# Interface mutations in a minibinder against PhnG

The binder covered a patch of PhnG, a phosphonate C-P lyase system protein from Burkholderiales, formed by a β-sheet face and the neighboring N-terminal helix. Valine, leucine and tyrosine side chains lay there among several arginines. In the 82-residue starting design, helix 3 ran across the sheet and helix 4 met both the sheet and the target helix.

Target sequence: MTQAQCNARRDWLWALVHASRERLQSAATRMLAPHRFEGLREPETGLVMVRGRMGGTGDSFNLGEATVARCVQRLIDPQGLHFVGVGYRLGRDLELVRWIAQFDALLQHPAHQADLLRSFIDPLRDEIHATRAAHAREVEASRVQFQTLDPQVAS

Starting binder sequence: MTREEALERIRRAIRRAYAGDPERAREIVERVDRAYASSEDADEFIVALHDLFLRVFLEEGDVTFDLFTEMLDILGRYADED

Here is the predicted structure of the unmutated complex.
Amino acid sequence: MTQAQCNARRDWLWALVHASRERLQSAATRMLAPHRFEGLREPETGLVMVRGRMGGTGDSFNLGEATVARCVQRLIDPQGLHFVGVGYRLGRDLELVRWIAQFDALLQHPAHQADLLRSFIDPLRDEIHATRAAHAREVEASRVQFQTLDPQVAS
Amino acid sequence: MTREEALERIRRAIRRAYAGDPERAREIVERVDRAYASSEDADEFIVALHDLFLRVFLEEGDVTFDLFTEMLDILGRYADED
């Protein structure tokens, strides 16, 4: 895999890891169904220790335990090429991590990569960035609005 | 790339990512070395490393997404070139 291919995998893994469940479910229904996969690590949950930093800059310390779901899948390729995908996400959603792993495997296949990047990954990445930008604006607006909060309740 | 070359690249990536904590780097490298020694072929090593890297990264909490994806890229090149 070339340097450009390594960067591409980093980018689609980022998008898959941050995608909403609804977005992944919709895409999986359309795009994964024609393919066969083998579980090298069936989806499972486990506990992990989440670490943080005191005051954002200090030494790391344990924040507590979190549940993680994880999965390893291989795309069944009739020519014997090895396309192994990985999936993880905080929480207990086993189907979600199976979809992430299957997409990661499928995206490595040269016959599918370009179409999936343009039709799925690129729009997904843009949606995630747009959502994060909108959330950042909401947090800033809420901070200002907090100083002038109207006590009126829901609609 | 050979299995041995993949192992050495992974070792270097870990040591670089944990340059500020060499004892932790050593611990993680030892777990990688045990996974290498206990695997009989490329597929077993890839699966063991995916499982190990996921545990190490999530259990550490501080392991960056960049290190994780770098290790996956090394494993992808290992599989493609064998």

All structures and effects on binding reported here came from computation, not from experiment. Each mutant was built on and compared with the template, the best design up to that point. Mutations always refer to the binder.

## 1. T69→D

T69, on helix 4, packed against target R10. The mutant ranked worse than the starting design and gave no reliable pose. Although aspartate could in principle pair with arginine, the loss of threonine's methyl group and the cost of burying a charge may have mattered more.

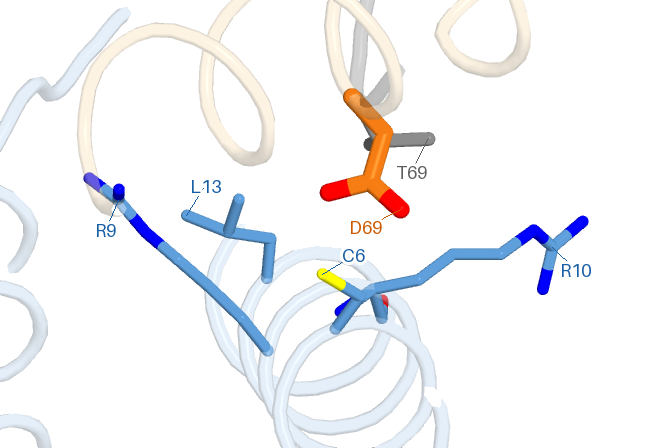
T69→D overlaid on the template pose near target C6, R9, R10 and L13, with the old side chain gray, the new one orange and target residues blue. Throughout, dashed lines are the polar contacts of just the one model drawn; only those that persist from model to model count as bonds in the text.

## 2. D43→N + D51→Y + R77→L

On helix 3, D43 and D51 formed salt bridges with target R74 and R41, respectively, while R77 of helix 4 lay against target M1. Predicted affinity decreased, and the binder's placement became uncertain. Removing both carboxylates from an arginine-rich surface was a plausible cause, though the mutations were not separated.

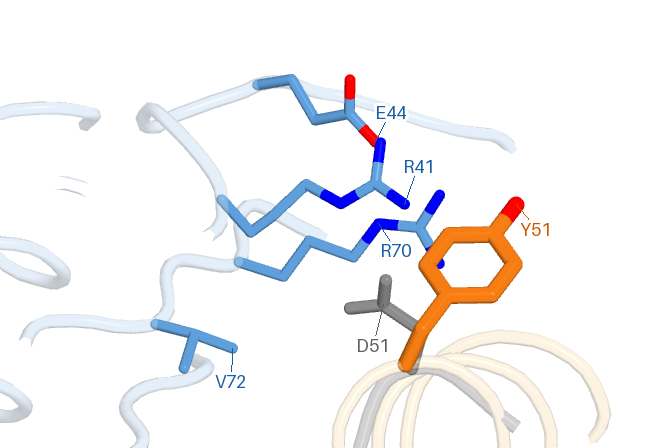
D51→Y overlaid on the template pose near target R41, E44, R70 and V72.

## 3. L72→V + D73→L

L72 touched target R9 and V86 and hydrogen-bonded to R9 through its own backbone; D73 rested on target C6. The pair scored below the template, without a dependable model of the complex. Valine is shorter than leucine and less suited to a helix, so it may have loosened the packing on V86.

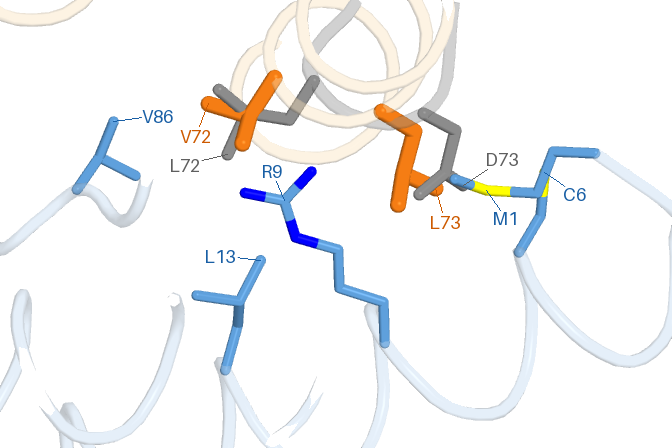
L72→V and D73→L near target M1, C6, R9, L13 and V86.

## 4. V47→I + R55→K

V47 sat against target L40, whereas R55, also on helix 3, had no lasting contact. The pair was predicted to be harmless but no improvement, and was not retained. I47 reached target R41 as well as L40, K55 remained unengaged, and binder A79 gained contact with target V84. Position 47 apparently had room for a slightly larger nonpolar group.

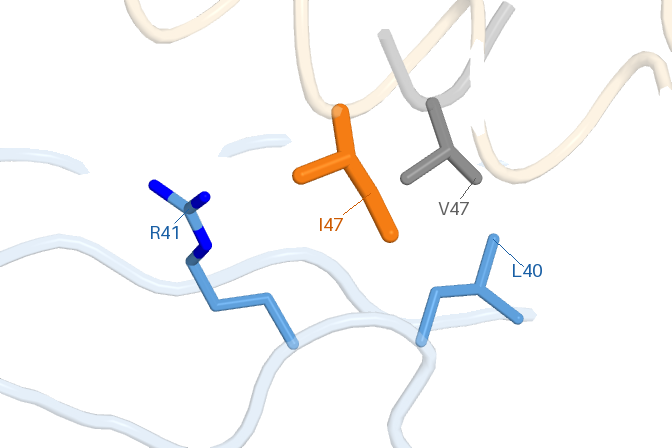
V47→I beside target L40 and R41.

## 5. I46→K + L58→I + F65→I

All three original residues made nonpolar contacts with the target: I46 with V84, L58 with V48, V68 and Y88, and F65 with L13. The result was a predicted loss, with no well-defined binding mode. A charge near V84, altered branching at 58 or the missing ring at 65 could each have contributed.

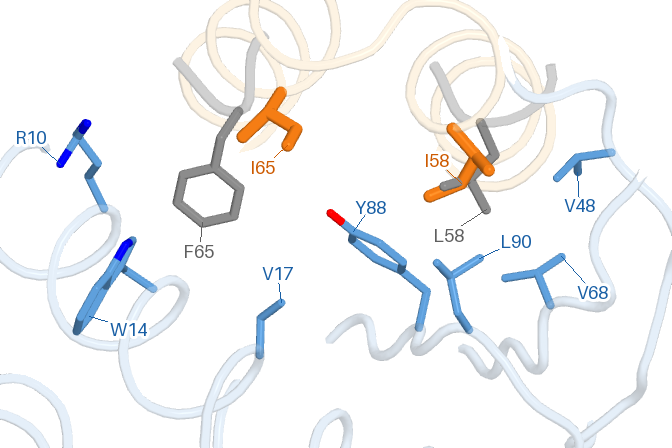
L58→I and F65→I overlaid on the template pose near target R10, W14, V48, V68 and Y88.

## 6. D43→H

This mutation replaced only the aspartate paired with target R74. The mutant ranked worse and could not be placed with confidence. Histidine carries no negative charge, so the result suggested that the salt bridge helped anchor helix 3, consistent with mutant 2.

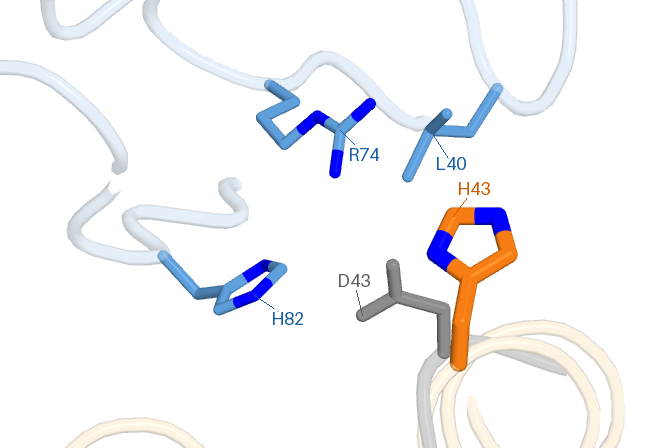
D43→H overlaid on the template pose near target L40, R74 and H82.

## 7. E60→P + F65→Y + L72→I

E60, on helix 3, only grazed target R51. F65 contacted target L13, and L72 contacted target R9 and V86. The combination was predicted to be harmful and yielded no trustworthy pose. Proline may have distorted the helix, or the β-branched isoleucine may have fitted poorly at 72; the effect of the tyrosine could not be distinguished.

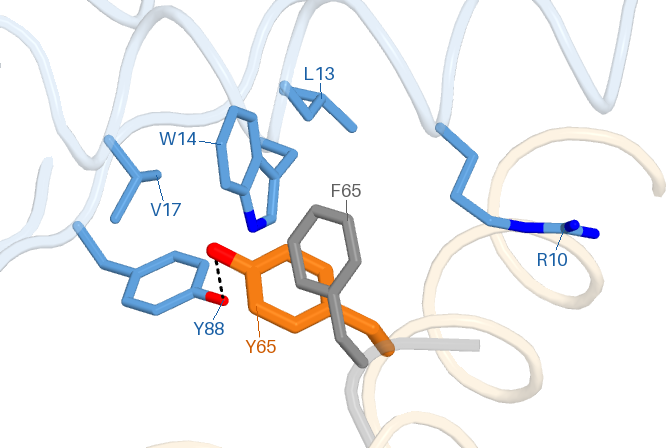
F65→Y near target R10, L13, W14, V17 and Y88.

## 8. H50→Y + F65→T + F68→M

H50 lay over target V72 and V86, F65 over L13, and F68 over V86. Predicted affinity fell, and the docking arrangement was unresolved. Helix 4 had given up two aromatic rings, while tyrosine brought a hydroxyl toward a nonpolar patch. Either change might have weakened the modelled packing.

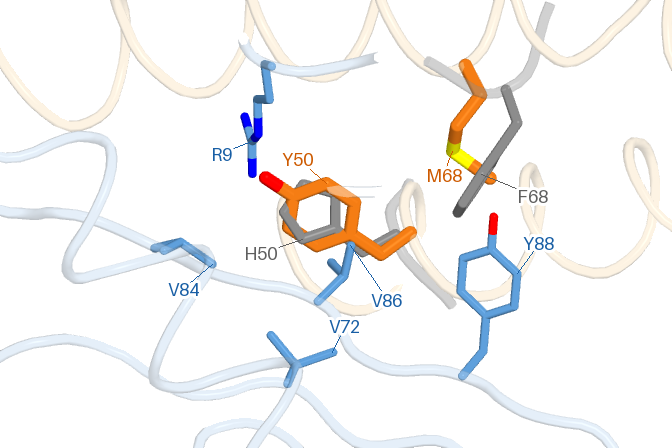
H50→Y and F68→M near target R9, V72, V84, V86 and Y88.

## 9. E60→A + F65→N + G76→E

E60 had marginal contact with target R51, and G76 on helix 4 had no steady partner. F65 packed against target L13. This mutant scored below the template and lacked a credible pose. A small polar amide in place of the phenyl ring was a likely contributor, since only that mutation removed an established contact.

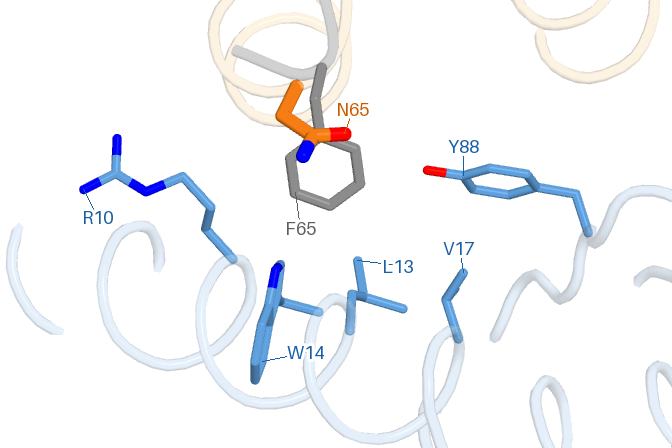
F65→N near target R10, L13, W14, V17 and Y88.

## 10. H50→F

H50 faced the sheet from helix 3, touching target V72 and V86. The single mutation produced a large predicted gain, and the mutant became the template. F50 kept those contacts and extended to target R70 and Y88. A fully nonpolar ring probably suited the valines better than imidazole, whose nitrogens need hydrogen-bond partners. Tyrosine in mutant 8 had brought both a polar group and two other mutations.

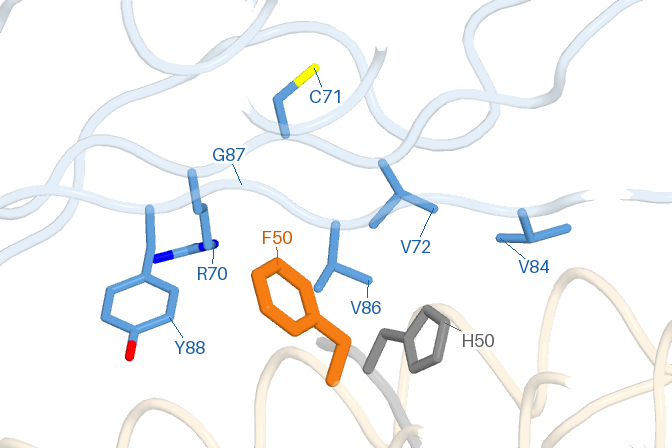
H50→F among target R70, V72, V84, V86 and Y88.

## 11. F50→L + E59→I + F65→N

F50 spanned target R70, V72, V86 and Y88, and E59 touched target V48. In this template, F65 lay against target R10 and W14. The mutant ranked far worse, and no reliable complex emerged. Leucine may have covered the sheet less fully than phenylalanine, but F65→N had also appeared in an earlier loss, leaving the cause ambiguous.

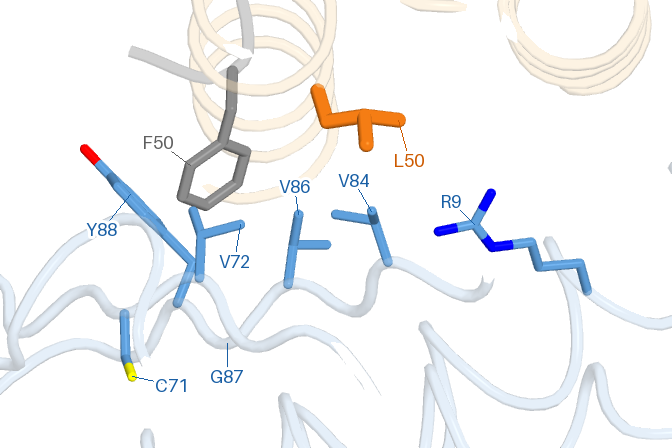
F50→L near target V72, V84, V86, G87 and Y88.

## 12. T69→I + D73→M

Both residues faced the target's N-terminal helix, T69 at R10 and D73 now at M1 and C6. Predicted affinity increased, and both mutations were carried forward. I69 contacted target C6 and R10, and M73 spread across target M1, Q5, C6 and R9, although binder F65 lost target W14. The nonpolar side chains probably covered the cysteine and the arginines' aliphatic stems better. Their individual shares were unknown.

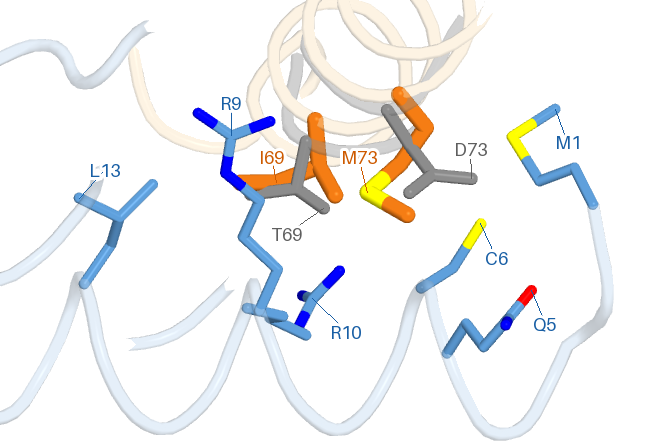
T69→I and D73→M against target M1, Q5, C6, R9 and R10.

## 13. L58→W + F68→W

L58 packed on target V48 and V68, and F68 now leaned on target Y88. The double tryptophan mutant scored far below the template. W58 kept the valine contacts, and W68 added a hydrogen bond to Y88. However, binder F57 lost Y88, and binder E59 lost its packing and hydrogen bond with target M49. The bulkier rings may have pushed that end of helix 3 away from the sheet.

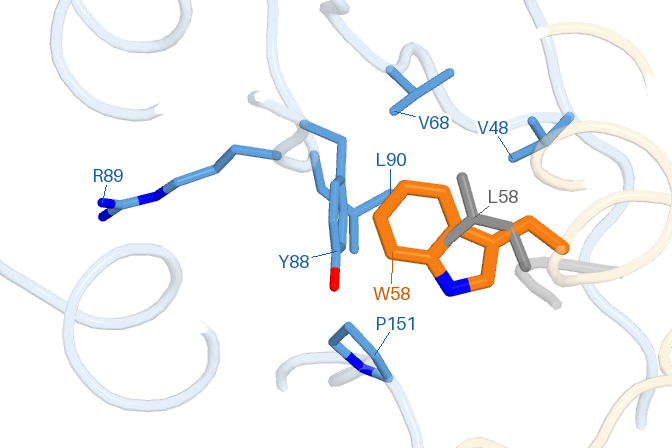
L58→W near target V48, V68, Y88 and L90.

## 14. E59→D + M73→E

E59 touched target M49 and hydrogen-bonded to its backbone, while M73 covered target M1, Q5, C6 and R9. A large predicted loss followed. D59 preserved the hydrogen bond but not the packing. E73 formed a salt bridge with R9 and still touched C6, but gave up M1 and Q5. The new ion pair apparently did not compensate for the reduced packing at the two sites.

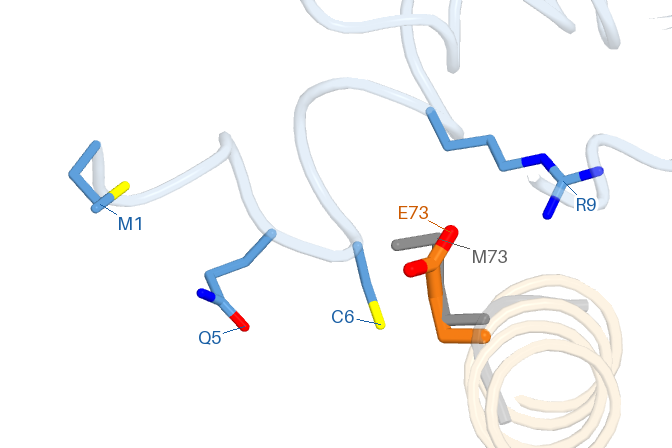
M73→E near target M1, Q5, C6 and R9.

## 15. V47→E

In this template, V47 was nestled against target L40 and R41. Predicted affinity decreased sharply, and the pose became unreliable. Despite the nearby arginine, glutamate probably placed a charge against the leucine. Together with the tolerated isoleucine of mutant 4, this pointed to a nonpolar site.

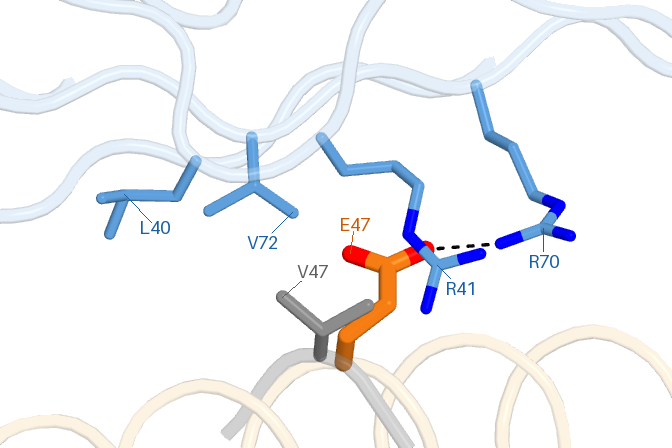
V47→E near target L40, R41, R70 and V72.

## 16. S38→E + F57→M

S38, on helix 2, made no persistent contact, and F57 of helix 3 touched target Y88. The mutant ranked better and replaced the template. E38 remained unengaged and M57 still packed on Y88, so the contacts did not explain the gain.

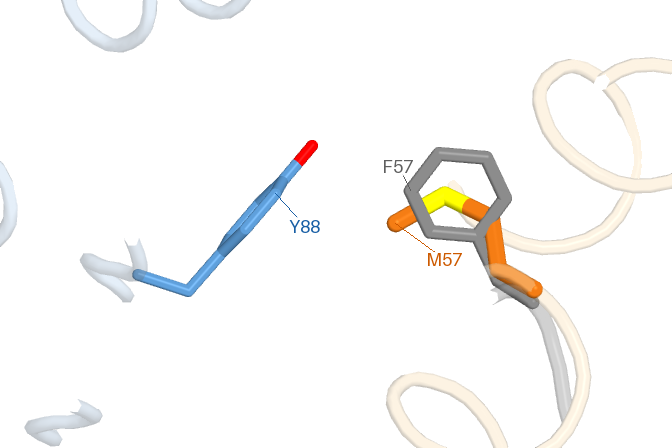
F57→M beside target Y88.

## 17. V47→A + F65→I

V47 contacted target L40 and R41, and F65 contacted target R10. The pair was predicted to be very harmful. A47 retained only R41, I65 merely brushed target P151, and binder I69 lost target C6. Elsewhere, binder D43 gained packing on target R74, I46 on V84, and binder E44 formed a salt bridge with R41. These additions apparently did not offset the packing lost with the smaller side chains.

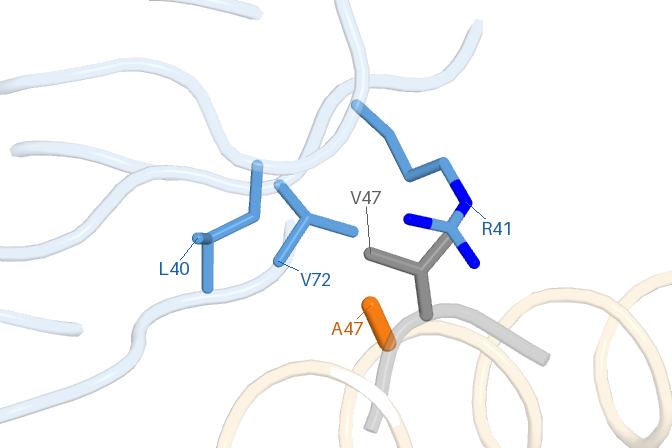
V47→A near target L40, R41 and V72.

## 18. F65→Y + D80→A + D82→N

F65 rested on target R10. Near the binder's C-terminus, D80 skimmed target H82 and D82 had no stable partner. The mutant scored above the template, and all three mutations were kept.

Y65 still packed on R10 and added a hydrogen bond to its backbone, while A80 and N82 stayed peripheral. Binder V47, F50 and D51 gained packing on target V72, Y88 and R70, respectively, and binder L72 lost its packing on R9. The hydroxyl may have helped, but so may the removal of two negative charges. F65→Y had accompanied a loss in mutant 7, with different companions and an earlier template.

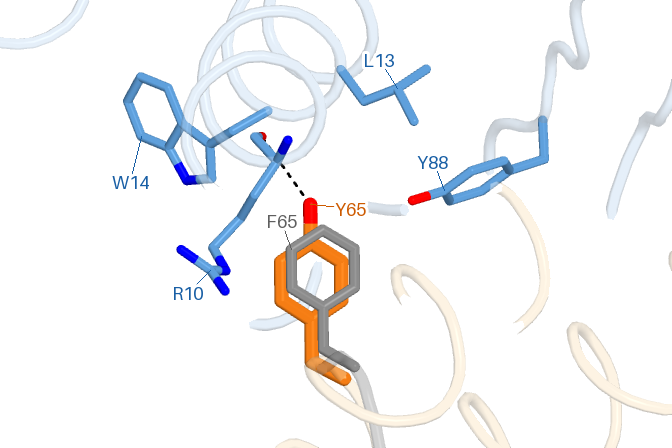
F65→Y near target R10, L13, W14 and Y88.

## 19. D51→N + L58→E

D51 now packed against target R70 and formed a salt bridge with it, and L58 covered target V48 and V68. Predicted affinity dropped steeply. N51 kept the packing but made a hydrogen bond in place of the ion pair, and E58 touched only V48. Binder R55 and Y65 lost their hydrogen bonds to the backbones of target L47 and R10. A weaker polar link and a charge on the valine patch probably both contributed.

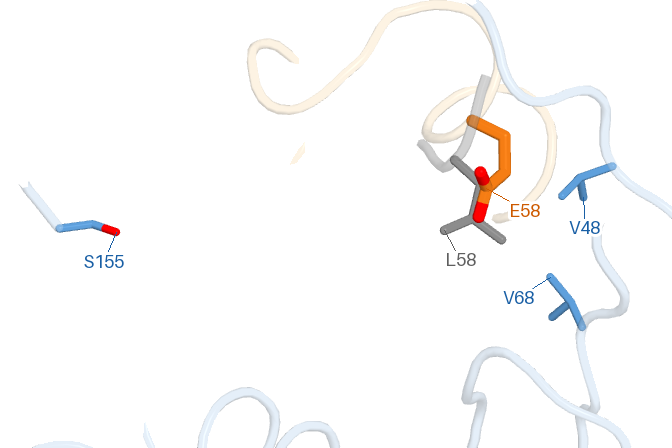
L58→E near target V48, V68 and S155.

## Final design and target preferences

Mutant 18 was the best design overall. It ranked far better than the start and had a confidently predicted interface. It carried S38→E + H50→F + F57→M + F65→Y + T69→I + D73→M + D80→A + D82→N.

Final binder sequence: MTREEALERIRRAIRRAYAGDPERAREIVERVDRAYAESEDADEFIVALFDLFLRVMLEEGDVTYDLFIEMLMILGRYAAEN

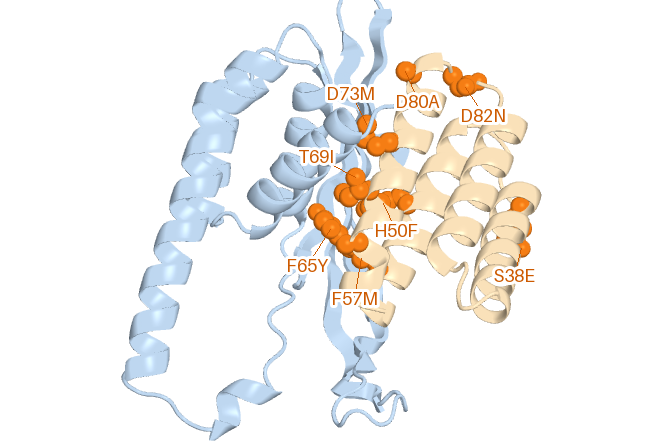
The final complex, with the target pale blue, the binder pale orange and side chains that differ from the start as orange spheres.

On the sheet, the predictions favored nonpolar side chains of matched size. The clearest case was phenylalanine at binder position 50, over target R70, V72, V86 and Y88. Position 47 accepted valine or isoleucine beside target L40, and L58 suited target V48 and V68. Binder L54, M57 and F68 surrounded target Y88, and L72 covered target V86.

Along the target's N-terminal helix, the predictions favored isoleucine at 69 together with methionine at 73, and an aromatic ring at 65, although these preferences came from combined mutants. Acidic residues complemented the nonpolar core: binder D43, D51 and D66 paired with target R74, R70 and R10, respectively, with only D43 tested alone.

The predictions argued against removing the charge at 43 or placing carboxylates at 47 or 69, even near an arginine. With less certainty, they also disfavored neutralizing 51, glutamate at 58 or 73, tryptophans at 58 and 68, β-branched residues at 72, and smaller side chains at 47, 50 or 65. An added hydrogen bond or salt bridge did not rescue mutants that lost packing.